Student: The target is a phage head-tail joining protein from Sphingomonas.

Target sequence: MTVSAGELRHRIDIVRSAKTPTGRGGFTETVATIAGNVAAKVEGLTGTEAVKEKVLRGVRVYRLTIRWRPGILTSDRISYSGDPEPLNIRSAVDLDGRRRWLVIHADTEA

Starting antibody Fv: VH: QVQLVQSGAEVKKPGSSVKVSCKVSGGSLSKNPVNWVRQAPGQGLEWMGRILRIFGVINYAQKFQGRVTITADESTSTAYMELSSLRSEDTAVYYCARRDEGAALSIWGQGTMVTVSS VL: DIQMTQSPSSLSASVGDRVTITCQASQDIDIGLNWYQHKPGKAPNLLISDASSLHTGVPSRFSGSGSGTHFTFTISSLQPEDIATYYCQHEAYGETITFGQGTKLEIK

Structure prediction before any mutation:
Amino acid sequence: MTVSAGELRHRIDIVRSAKTPTGRGGFTETVATIAGNVAAKVEGLTGTEAVKEKVLRGVRVYRLTIRWRPGILTSDRISYSGDPEPLNIRSAVDLDGRRRWLVIHADTEA
Amino acid sequence: QVQLVQSGAEVKKPGSSVKVSCKVSGGSLSKNPVNWVRQAPGQGLEWMGRILRIFGVINYAQKFQGRVTITADESTSTAYMELSSLRSEDTAVYYCARRDEGAALSIWGQGTMVTVSS
Amino acid sequence: DIQMTQSPSSLSASVGDRVTITCQASQDIDIGLNWYQHKPGKAPNLLISDASSLHTGVPSRFSGSGSGTHFTFTISSLQPEDIATYYCQHEAYGETITFGQGTKLEIK
């Protein structure tokens, strides 16, 4: 898979939630931006058997390609203006092991 | 197509607060950060903070930490900036701004003049 | 925080002149620098994003270049309507925004 910088036409924000104990038996949830204004190629997926099952349940599935970076977790979420809902990251993989491109699979399933 | 329409000019006394609104039309309030920028007379542009509403992430410039509160109401598609403990130095035009396709602030509100005087 | 230093603070030039403004970042920001025009009584106007990309509808006499810590903004042939203050700007990972102090451009 070859990726060019001109294909990264969208901007996304990647965020992380953390729960901090309050000391009163509960938690405070904080949300921080891990990476903002990230240039991304965003592709809706419909073609595989696994993706098709999610689509039939109303789940939208995306492949997002960004410049490689460390520190993206599968617990992170994405804001993408082309979808009304948060995207939940399912995987983030160095495309070819050369630390140039990171390919993220995410969907709208909570 | 996306437009930011701000509330009208205000005159305030020192020590009071002001709350400026920014209505987003033609696009989503929640999925792109809304930024607040001001310019006092004879001064440069000064970023105050931002909100990414979909996740409730808010960032404030250190200078304004403790005096500024940025919020958003999804049901009215409106972001708000409230600045408390006003001083004469807070006299400025206040803008909301956001990105569209790129990272840069390509969409700006018309500005809201806030005058702080006794 | 990343600081942005513009040079010069102000300048005067004649219609038709080539005008150059520079911006220096305190850290390497790759190409993450934008240029804005701000005229009195109007909202700021985006001219150039990502160091060199001309924003839609911006006249071709405006250009930008640079990467890392040194950036240049150029007006190839100054027009009367280019009287404004010009700002460089960087956004650190979508968390904070920094503007340069501005360059006031006047026409003789």

Tutor: All the structures and binding effects here are predictions from modelled interfaces, not measurements.

Student: Numbering each chain sequentially, what does VH A103Y do?

Tutor: A103, in CDR-H3, has no assignable contacts because the starting design lacks a reliable pose. The candidate is predicted to bind worse. Its placement is also uncertain, so contacts offer no explanation, and the start remains our reference, the best design so far.

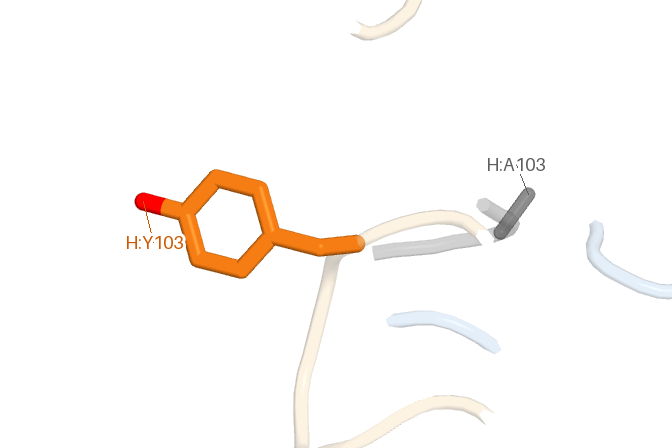
VH A103Y is shown with the old binder overlaid on the new pose, the old side chain gray and the new orange, with no target residue (otherwise blue) near enough to draw. These views use one predicted model apiece and draw its polar contacts as dashes; the discussion ignores those that don't recur across predictions.

Student: What about VH R99E, in the same loop?

Tutor: R99's partners are likewise unknown. Reversing its charge is predicted to be harmful, with no trustworthy pose to show why. The reference stays.

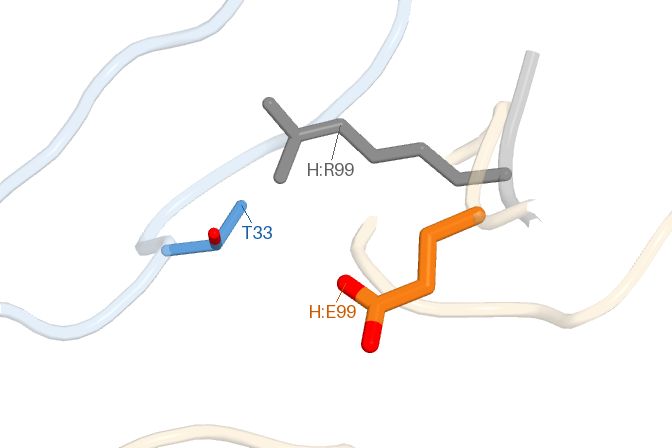
VH R99E is shown near target T33, with the old binder overlaid on the new pose.

Student: And VH F55S?

Tutor: F55 sits in CDR-H2, its contacts also unresolved. With a small polar serine replacing the ring, the candidate is predicted to bind worse. It has no dependable pose to interpret and is dropped.

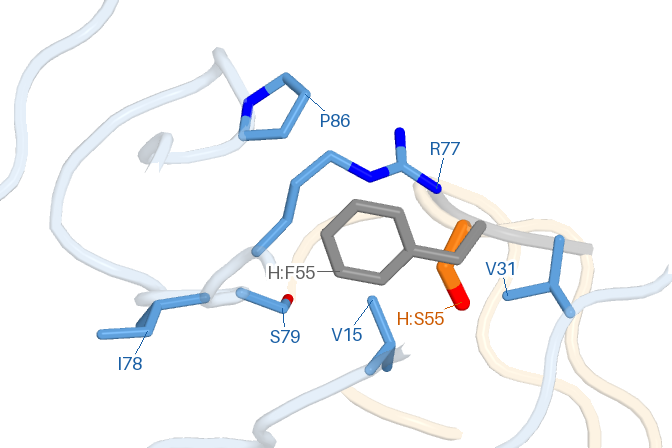
VH F55S is shown with target V15, V31, R77, I78, S79 and P86.

Student: How does VH K31R fare?

Tutor: K31, in CDR-H1, has no established partners. This substitution is predicted to be helpful and enters the reference. A credible pose emerges: R31's backbone hydrogen-bonds to target S79, while its side chain bonds to the backbone of target S81 and D83 and rests against both and P84. Arginine's branched tip probably supplies hydrogen bonds that lysine cannot arrange.

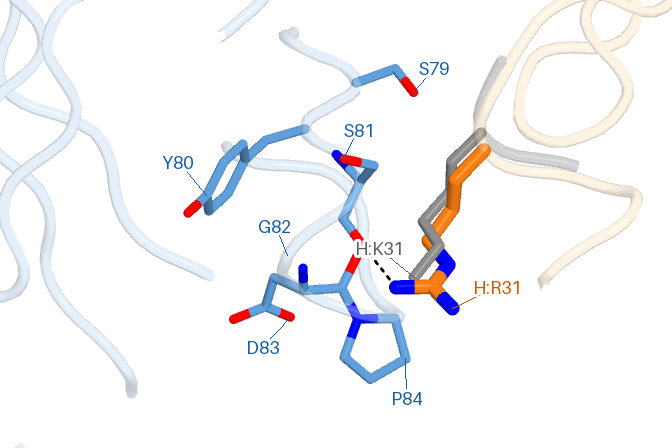
VH K31R is shown beside target S79 through P84.

Student: What happens with VH I54F?

Tutor: I54, in CDR-H2, lies against target P86. The candidate is predicted to bind far worse and can no longer be placed reliably. The ring may be too bulky for this spot, so isoleucine stays.

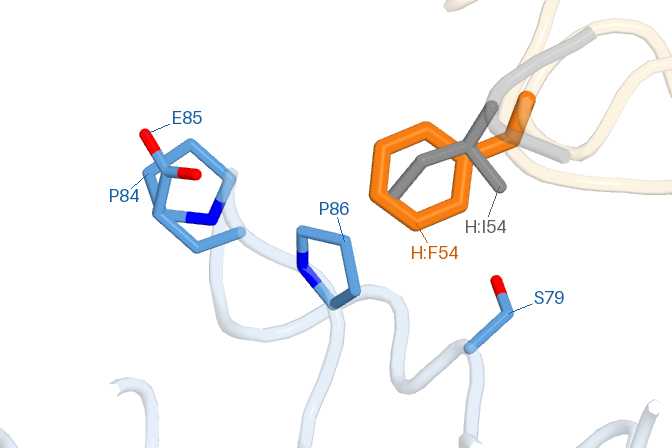
VH I54F is shown with target S79, P84, E85 and P86.

Student: What about VH N59D together with VH A104S?

Tutor: N59, in CDR-H2, only grazes target T33, and A104, in CDR-H3, has no lasting contact. The pair is predicted to be helpful, and both carry forward. D59 hydrogen-bonds to target T33, and S104 brushes target N37. VH P33 also settles against target D13, while VH A103 loses its packing on N37. A carboxylate plausibly suits threonine's hydroxyl, but this candidate cannot separate the two substitutions.

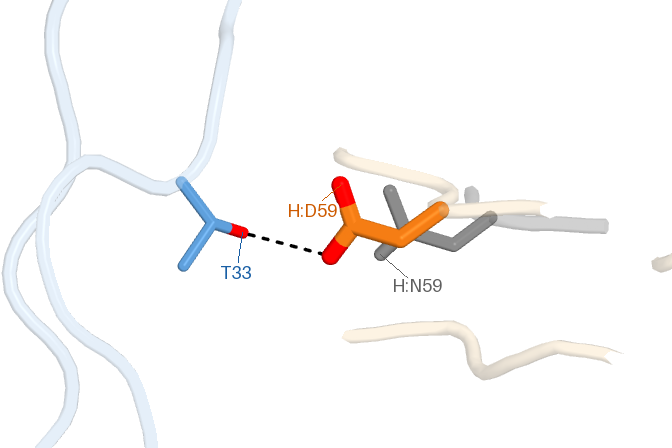
VH N59D is shown with target T33.

Student: And VH R99V?

Tutor: In the reference, R99 lies against target R11, forms a salt bridge with D13 and hydrogen-bonds to N37. Valine is predicted to be harmful and is not kept. It retains only the R11 contact. Losing both polar links probably outweighs new packing between VL I31 and target R67.

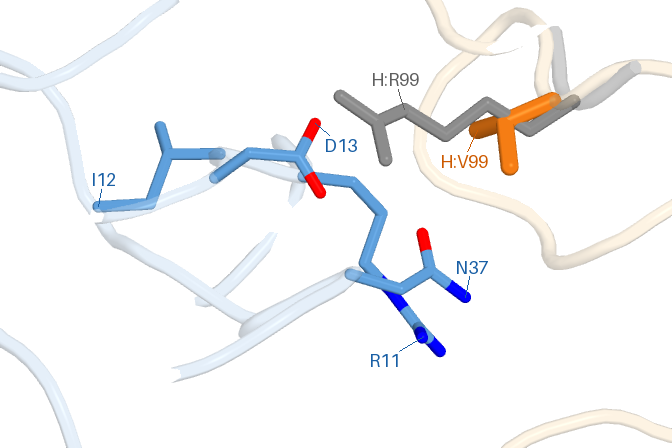
VH R99V is shown with target R11, I12, D13 and N37.

Student: What comes of VH N32D with VL G94S?

Tutor: N32, in CDR-H1, skims target S81, while G94, in CDR-L3, skims target T33 through G36. The pair is predicted to be harmless but no improvement, so the reference stands. D32 still brushes S81, S94 brushes A35 and G36, and VL I31 meets target R67. Both changed positions remain marginal, which may explain the tolerance.

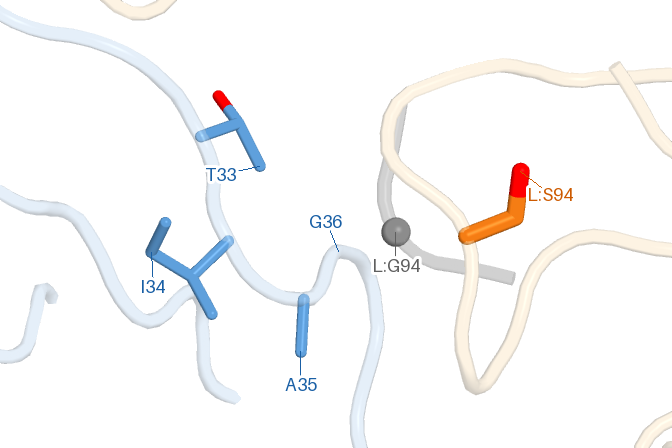
VL G94S is shown beside target T33 through G36.

Student: How about VH L52Y?

Tutor: L52, in CDR-H2, nestles against target D13 and S79. This candidate is predicted to bind much worse and is discarded. Tyrosine hydrogen-bonds to target D13 and contacts D13 and T33, and VL D30 gains a salt bridge to target R67. However, VH R31 loses its S79 bond and VH P33 its D13 packing. The larger ring probably displaces its neighbours, so an added hydrogen bond need not be a net gain.

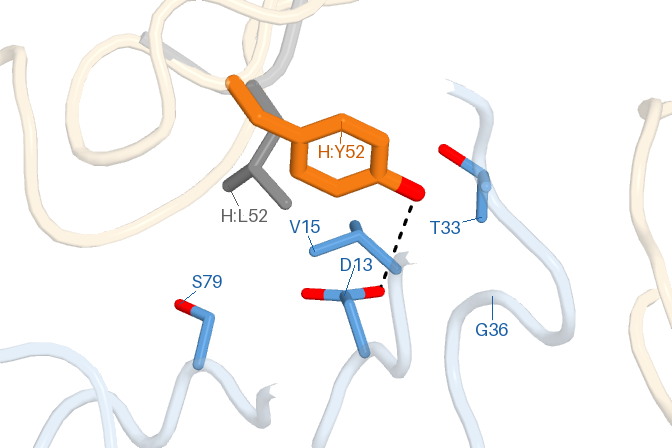
VH L52Y is shown with target D13, V15, T33, G36 and S79.

Student: What does VH A103T do?

Tutor: A103 now makes only glancing contact with target R11. Threonine is predicted to be helpful, giving a new reference. Its backbone hydrogen-bonds to target N37. Elsewhere, VH V57 meets target V15, while target R67 gains a salt bridge from VL D30 and packing from VL I31. A modest side chain may settle the loop in a way the earlier tyrosine cannot, though their backgrounds differ.

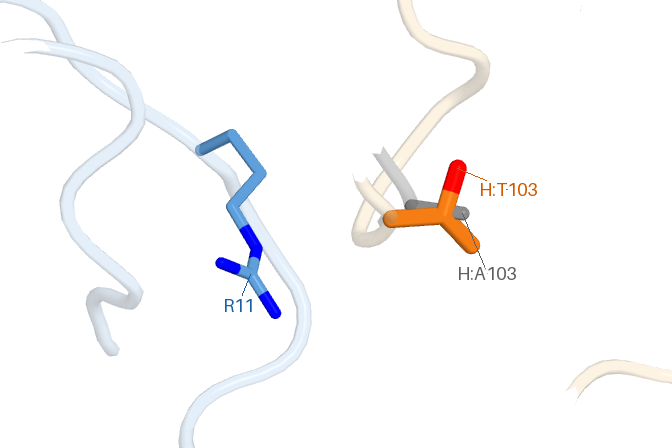
VH A103T is shown with target R11.

Student: And VH F55I?

Tutor: F55 now covers target V15, R77, I78, S79 and P86. The candidate is predicted to bind better and becomes the reference. Isoleucine keeps V15, R77 and P86. VH I54 gains packing with target P84, VH D59 a bond to target T33's backbone, and VL Y93 packing with target R69, although VH R31 loses its S79 bond. Given the earlier serine result, this patch seems to favor a hydrophobic group, with a compact one seating its neighbours better.

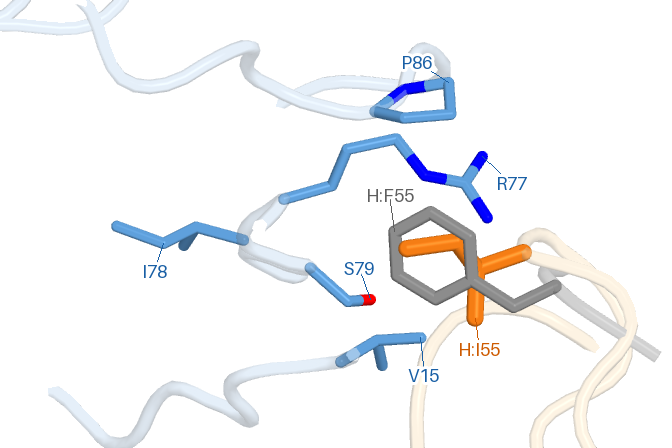
VH F55I is shown with target V15, R77, I78, S79 and P86.

Student: What about VL Y93M?

Tutor: Y93, in CDR-L3, leans on target R69. Methionine is predicted to be harmless, without an advantage, so the reference keeps tyrosine. M93 only grazes R69, but VL E95 gains contact with target I34, perhaps compensating.

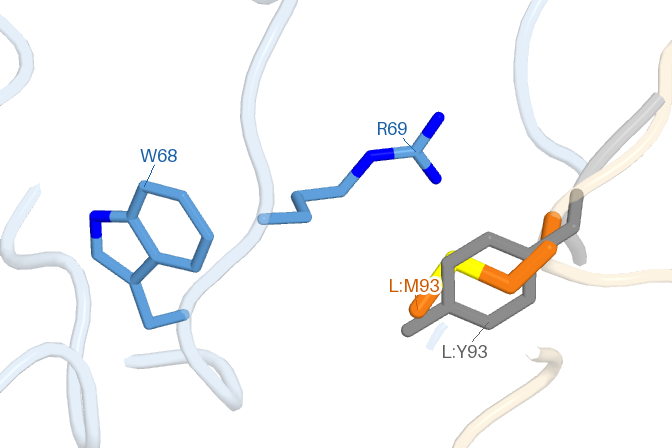
VL Y93M is shown with target W68 and R69.

Student: How does VL D30E turn out?

Tutor: D30, in CDR-L1, forms a salt bridge with target R67. Lengthening it is predicted to be harmful, so aspartate stays. Glutamate hardly touches R67 despite carrying the same charge, suggesting that the extra methylene misplaces its carboxylate.

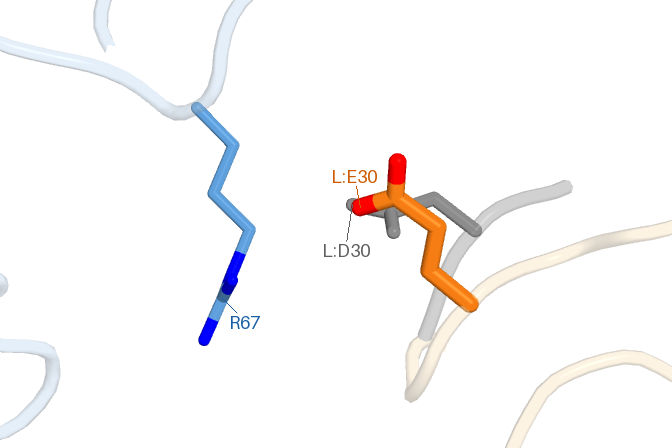
VL D30E is shown with target R67.

Student: What if VH D59N restores the original residue?

Tutor: D59 sits against target T33, hydrogen-bonding to both its side chain and backbone. The candidate is predicted to bind worse and is set aside. Asparagine keeps only the side-chain bond. Contacts shift elsewhere: gains include a salt bridge from VL E91 to target R11, while losses include VH R50's packing on T33 and VH T103's bond to target N37. This isolates aspartate's benefit, probably because its two oxygens can both accept hydrogen bonds.

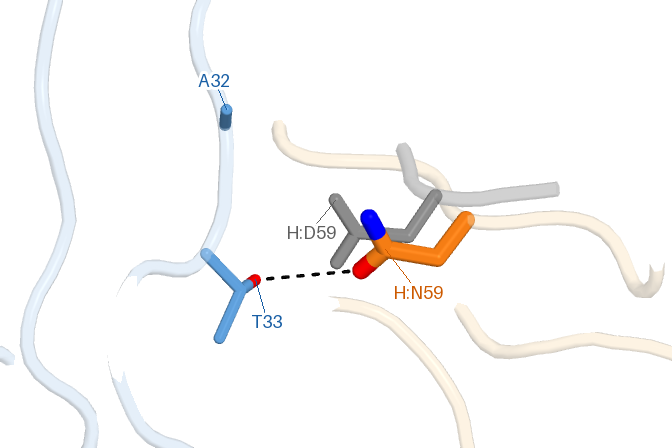
VH D59N is shown with target A32 and T33.

Student: And VH P33G?

Tutor: P33, in CDR-H1, presses against target D13. Glycine is predicted to be very harmful, so proline remains. G33 has no stable contact, and CDR-H2 shifts its partners: VH I54 trades target P84 for E85 and P86, and VH L52 replaces VH R50 against target T33. Proline likely provides both packing and loop rigidity.

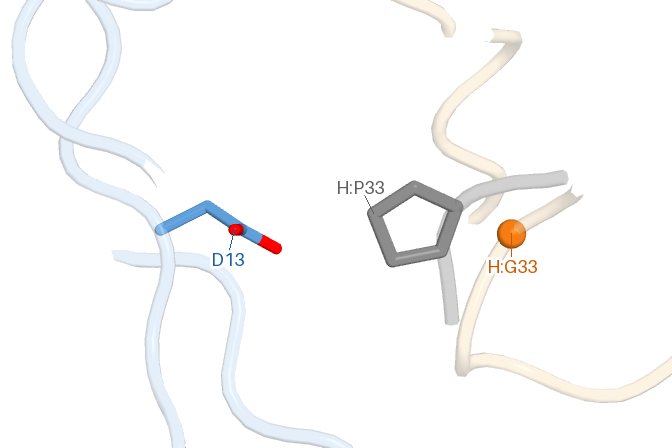
VH P33G is shown with target D13.

Student: What about VH D59N combined with VL G94F?

Tutor: D59 holds target T33 through two hydrogen bonds, and G94 lightly touches target T33, I34 and A35. This candidate is predicted to bind far worse, leaving the reference unchanged. F94 makes a backbone-to-backbone hydrogen bond with target G36, but the losses seen with D59N alone recur. The larger penalty suggests that phenylalanine adds harm in this background, perhaps through bulk.

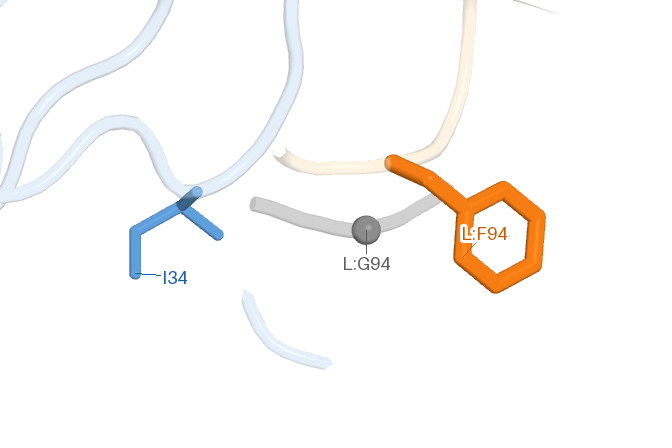
VL G94F is shown with target I34.

Student: Which design is best overall?

Tutor: The one carrying VH K31R, F55I, N59D, A103T and A104S, with VL unchanged. It is predicted to bind far better than the start, with a confidently modelled interface.

Final sequence: VH: QVQLVQSGAEVKKPGSSVKVSCKVSGGSLSRNPVNWVRQAPGQGLEWMGRILRIIGVIDYAQKFQGRVTITADESTSTAYMELSSLRSEDTAVYYCARRDEGTSLSIWGQGTMVTVSS VL: DIQMTQSPSSLSASVGDRVTITCQASQDIDIGLNWYQHKPGKAPNLLISDASSLHTGVPSRFSGSGSGTHFTFTISSLQPEDIATYYCQHEAYGETITFGQGTKLEIK

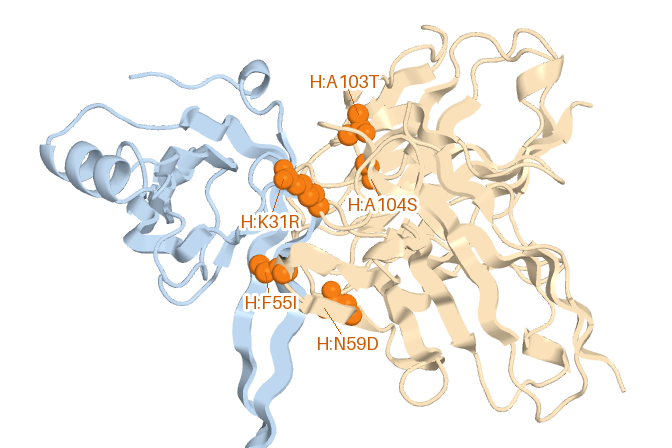
The final complex is shown with the target pale blue, the binder pale orange and side chains differing from the start as orange spheres.

Student: So what does this target want from a binder?

Tutor: The predictions favor precisely placed polar groups: arginine at VH 31 for the target's backbone around S81, arginine at VH 99 for target D13 and N37, and aspartate at VH 59 for target T33. Aspartates at VL 30 and VL 50 pair with target R67 and R11 respectively, though VL 50 is untested.

They also favor compact hydrophobic side chains, namely leucine at VH 52 and isoleucine at VH 54 and 55, over the target surface around V15, S79, P84 and P86. Proline suits VH 33 and threonine suits VH 103, probably by shaping their loops.

They argue against aromatic bulk at VH 52, 54 and 103, and possibly VL 94. Also avoid serine at VH 55, glycine at VH 33, removing the charge at VH 59 or 99, and lengthening the acid at VL 30.